Client: My target is a Roadblock/LC7 domain-containing protein from Actinomycetes, and I have a 73-residue minibinder against it.

Target sequence: MFKRRKQRDPQPARSARGGVFDGLRGQVLHLDPAADGMARTPSSSLVWGGMMETAHPNGTASLVCLRNGTTSLYTSTGGGIIGGGAHAAVVSANEAFLAELTAHATSMRPDTDESLPAEGRVVLRALTYDGPMIFEAAEDDLGYHRSVLSPVFHAAHEVITQLRLLDEHRSPDQ

Starting binder: MIEELIKELLEAIKEGKPEEINKALDKLVKAMKKAGDPDWFKLYPFFFSPDKEVLEKAVKILEEKYKYYKENR

Where does the binder sit?

Consultant: It lies across the target's helices, from around E139 to E168, and reaches the neighboring strands and loop near H56, N58 and T75. Its second and third helices and the following loop make the contacts. All structures and binding changes here are computed, with nothing measured in the lab.

Client: If W40Y/P45G goes into the binder, is the complex more or less stable?

Consultant: Much more stable, by prediction. In helix 3, W40 packs on target H157, whereas Y40 packs on both H154 and H157 and hydrogen-bonds to H154. G45 gives up most of proline's contact with target H56. The pose shifts, and binder N22 and K33 gain hydrogen bonds to target R164 and the H157 backbone. Tyrosine's ring and hydroxyl plausibly suit the histidines, but the two substitutions share the credit. This becomes the parent sequence.

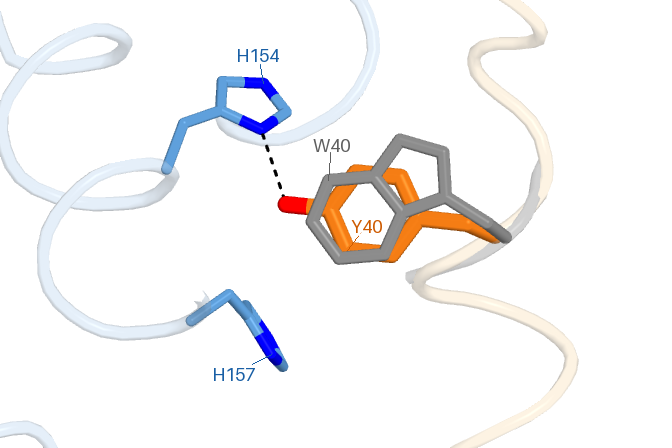
W40Y beside target H154 and H157, with the old side chain gray, the new one orange and target residues blue. Dashes in these pictures mark polar contacts in a single prediction; the text goes by what most predictions agree on, which may be fewer bonds.

Client: What happens to binding in the D51N variant?

Consultant: It likely drops sharply. D51, in the loop after helix 3, only grazes target N58, and N51 has no steady contact. So small a change at the interface doesn't explain the loss. We keep the parent.

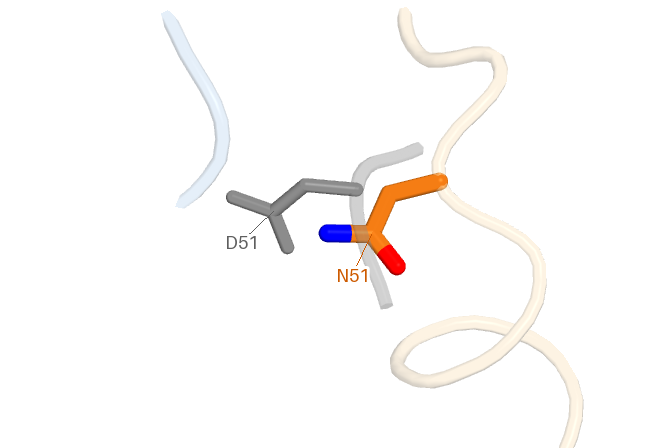
D51N, with the old binder laid onto the new pose and no target residue near enough to draw.

Client: Is F47L something I'd regret ordering?

Consultant: Probably; predicted binding gets much worse. F47, at the end of helix 3, makes a backbone-to-backbone hydrogen bond with target M1, while L47 packs on target R164 instead. The aromatic ring may help hold the local arrangement in a way leucine cannot.

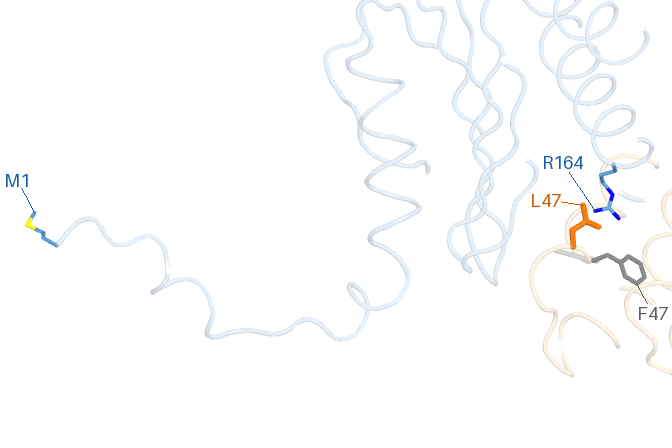
F47L with target M1 and R164.

Client: How does the G45P/F47L variant bind compared with the parent?

Consultant: Far more weakly, in the prediction. Proline regains its packing on target H56, and L47 again trades target M1 for R164. The hydrogen bonds from binder N22 to target R164 and from K33 to the target's H157 backbone disappear. F47L alone already fares badly, so this says little about proline.

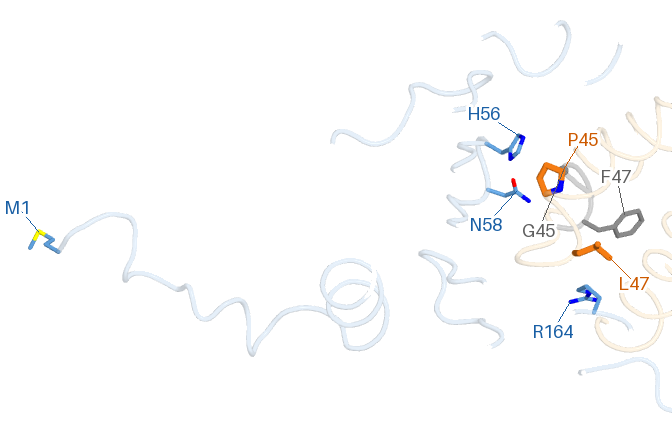
G45P/F47L with target M1, H56, N58 and R164.

Client: How does predicted affinity change with K23Q/Y40L?

Consultant: It falls steeply. K23, in helix 2, lies against target E168, and Y40 engages target H154 and H157; neither replacement keeps a steady contact. Binder K33 also loses its hydrogen bonds to the target's T161 and H157 backbone. Losing the positive charge beside a glutamate, the ring beside the histidines, or both could be responsible.

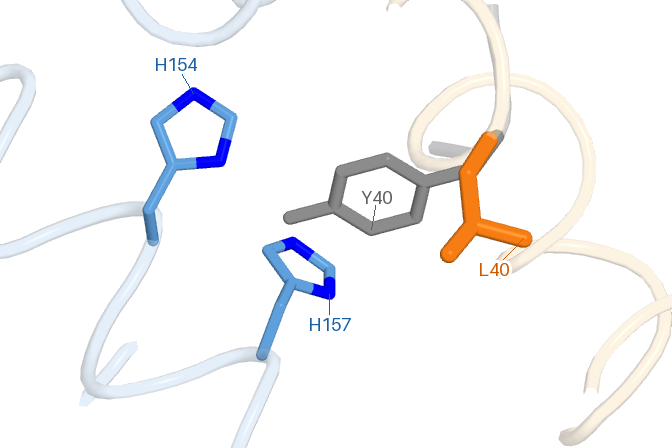
Y40L with target H154 and H157.

Client: Would S49Y make the complex more or less stable?

Consultant: Much less stable, as modelled. In the loop, S49 makes a backbone hydrogen bond to target N58. Tyrosine keeps it, adds one to the target's T60 backbone, and packs on H56, N58, G59, T75 and T77. Binder F48, however, loses target N58 and G59. My inference is that the new ring crowds its neighbor, so extra contacts need not mean a better fit.

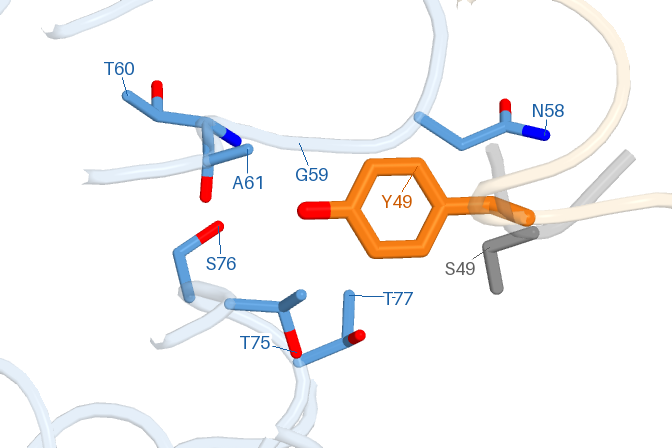
S49Y with target N58 through A61 and T75 through T77.

Client: What does N22I do to binding?

Consultant: It likely goes down a long way. N22, in helix 2, hydrogen-bonds to target R164, which isoleucine only brushes. The bond from binder Y44 to target T161 also goes. An amide can accept a hydrogen bond from arginine and a hydrocarbon side chain cannot, which may explain the drop.

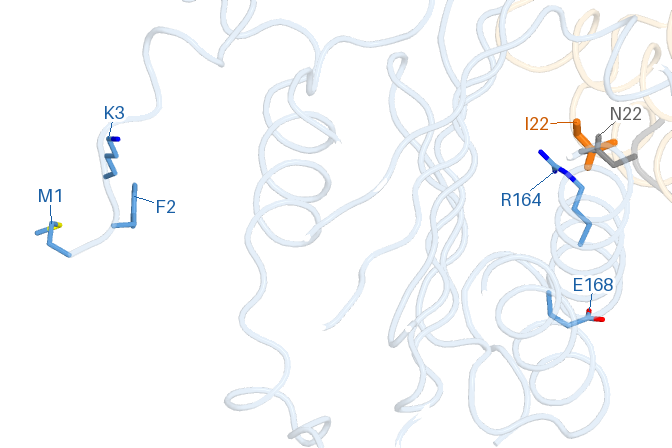
N22I with target M1, F2, K3, R164 and E168.

Client: Would I regret ordering F46L?

Consultant: Not really; predicted binding is about unchanged. In this pose, neither phenylalanine nor leucine at this helix 3 position has a steady contact with the target. With nothing gained, the parent stays.

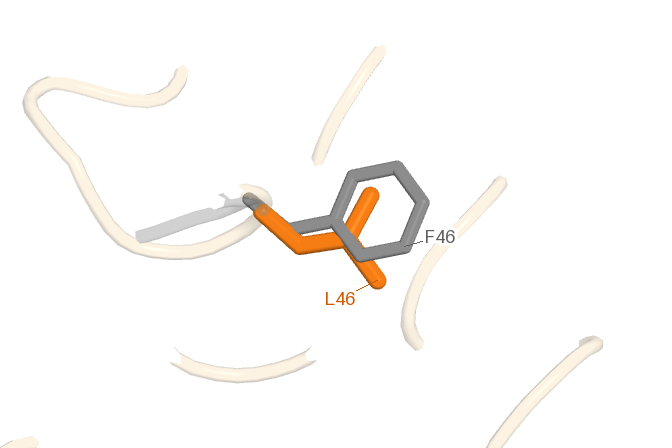
F46L, with no target residue near enough to draw.

Client: How does the F41V/P50N variant compare with the parent?

Consultant: It is predicted to bind far more weakly, and it has no reliable pose. In the parent, F41 in helix 3 packs on target E139, D140, G143, Y144 and F153, while P50 in the loop just skims target M1 and N58. Valine is probably too small to fill the ring's place, though losing proline's rigidity could also matter.

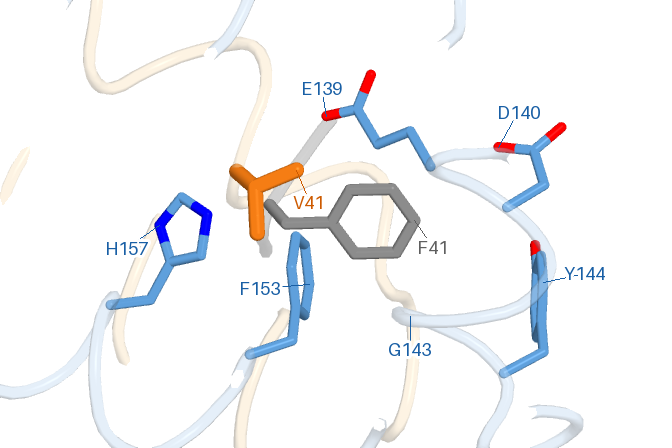
F41V with target E139, D140, G143, Y144, F153 and H157.

Client: And the change in predicted affinity from K30V?

Consultant: It rises. K30, in helix 2, lightly touches target L165, and valine lightly touches both T161 and L165. Binder P18 and P50 also gain packing on target F2. A small nonpolar side chain may suit the leucine better than a charged one, though such faint contacts are thin evidence. K30V joins the parent sequence.

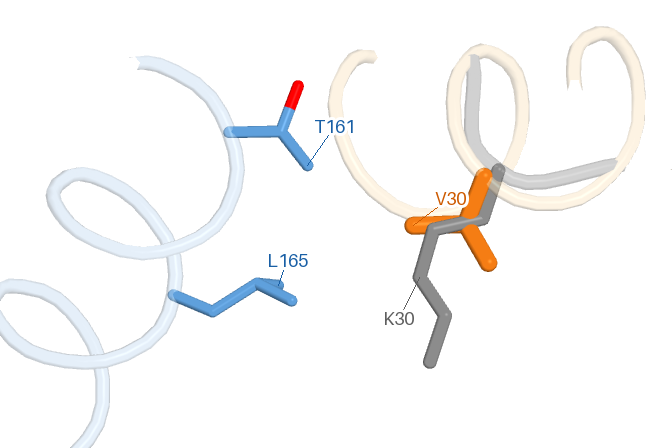
K30V with target T161 and L165.

Client: With F47V, is the complex more or less stable?

Consultant: The prediction is less stable. F47 now packs on target F2 as well as bonding to the M1 backbone, whereas valine merely grazes target R164. Binder P18, I21 and N22 lose target F2 too. As with leucine, the missing ring seems to matter.

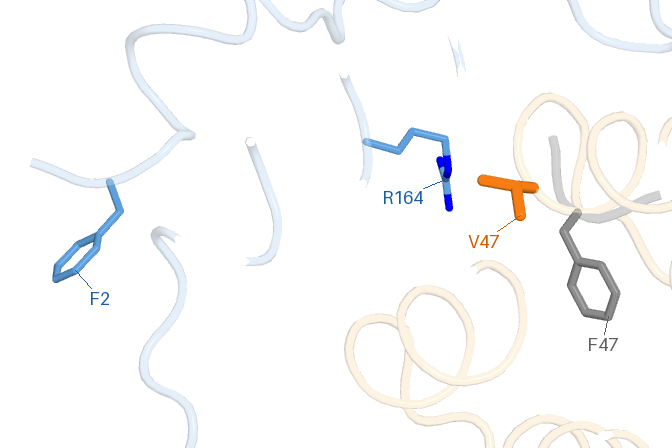
F47V with target F2 and R164.

Client: What happens to binding with F48L/L55I?

Consultant: It likely goes down. From the loop, F48 spreads over target M1, H56, N58 through A61, T75 and T77; leucine keeps only H56. In helix 4, L55 brushes target F2, and I55 has no steady contact. The shrunken packing at 48 is the likelier cause, though the variant doesn't separate them.

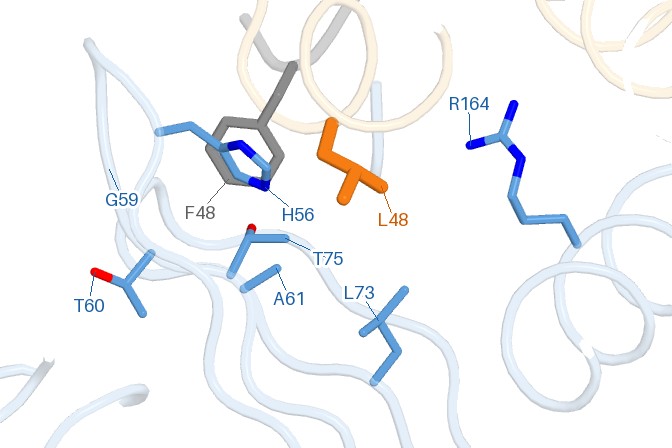
F48L with target H56, G59, T60, A61, L73, T75 and R164.

Client: Is F48M/D51Q an order I'd regret?

Consultant: Probably; computed binding gets worse. Methionine holds on to target H56, A61 and T75, only part of what phenylalanine covers. Q51 packs on target N58, which D51 hardly reaches. Both variants at 48 suggest that a broad, flat ring suits these strands, though each carries a second substitution.

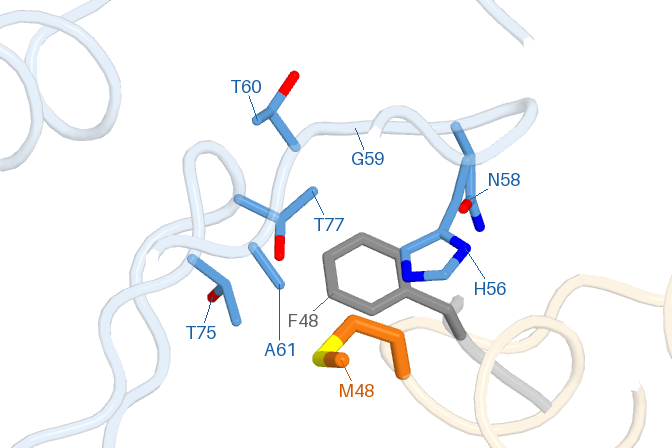
F48M with target H56, N58 through A61, T75 and T77.

Client: How does D26W/G45T bind relative to the parent?

Consultant: Much more weakly, according to the prediction. D26, in helix 2, forms a salt bridge with target R164, despite sitting near the like-charged E168. Tryptophan packs on target T161 and R164 but cannot pair charges. T45 adds hydrogen bonds to target H56 and E139, where glycine makes almost no contact. The lost salt bridge or the added bulk at either position could outweigh those gains.

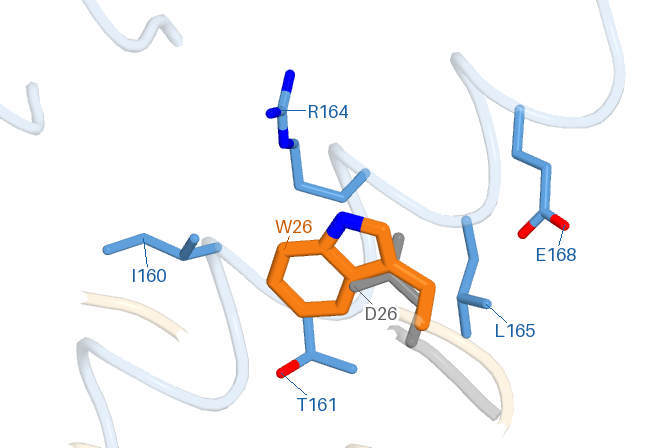
D26W with target I160, T161, R164, L165 and E168.

Client: What does F47M do to predicted affinity?

Consultant: It falls. Methionine packs on target R164 and gives up phenylalanine's contacts with target M1 and F2. Leucine, valine and methionine all fall short here, so being hydrophobic appears not to be enough.

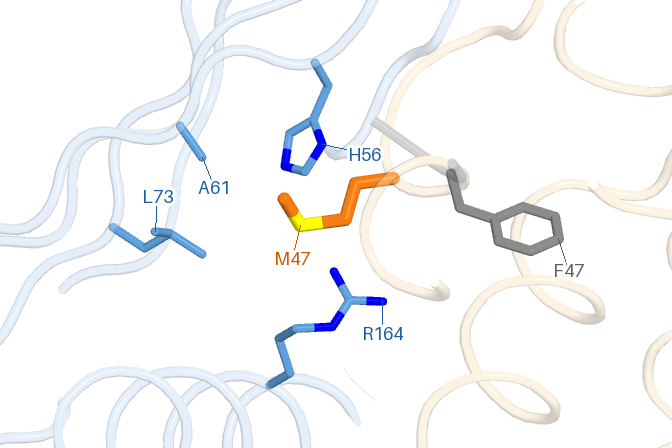
F47M, with the old binder laid onto the new pose, and target H56, A61, L73 and R164.

Client: If D51N/V54T goes in, is the complex more or less stable?

Consultant: More stable, as computed. N51 hydrogen-bonds to target N58, which D51 only grazes, and T54 in helix 4 packs on target P57, where valine has no steady contact. D51N alone fares badly in the earlier parent, so its value seems to depend on T54, V30 or both. Binder P18, I21 and N22 lose target F2 here too, so those contacts look dispensable. Both substitutions are kept.

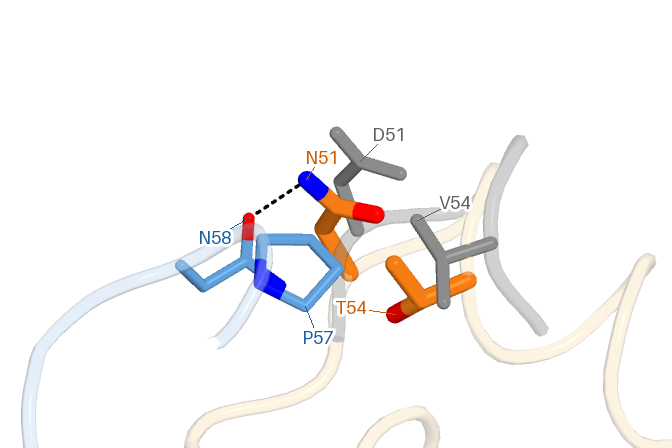
D51N/V54T with target P57 and N58.

Client: Which design is best overall?

Consultant: That last one, carrying K30V/W40Y/P45G/D51N/V54T. It is predicted to bind far better than the starting binder, and its modelled interface is confident.

Final binder: MIEELIKELLEAIKEGKPEEINKALDKLVVAMKKAGDPDYFKLYGFFFSPNKETLEKAVKILEEKYKYYKENR

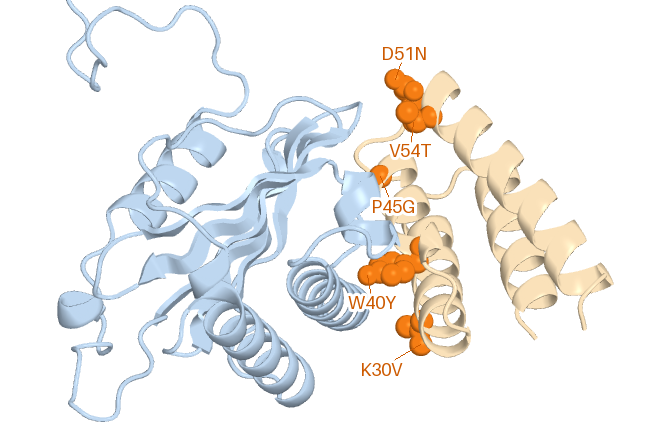
The final complex, with the target pale blue, the binder pale orange and side chains that differ from the start as orange spheres.

Client: So what does this target want from a binder?

Consultant: The predictions favor aromatic rings at the center: binder Y40 against target H154 and H157, F41 between target Y144 and F153, and F48 on the strands around target H56 and T75. They also favor F47, although it has no steady target contact in the final model.

Around those rings, they favor polar partners: binder N22 and D26 for target R164, K33 for target E158 and T161, and K42 for target D140. Small side chains do well at binder 30, 45 and 49, and N51 with T54 suits the target's P57 and N58 loop. Position 46 tolerates leucine.

They argue against aliphatic replacements for the central rings or F47, a bulky ring at 49, and hydrophobic replacements for the partners of target R164. Several of these preferences rest on paired substitutions, so they are firmer for the combination than for either position alone.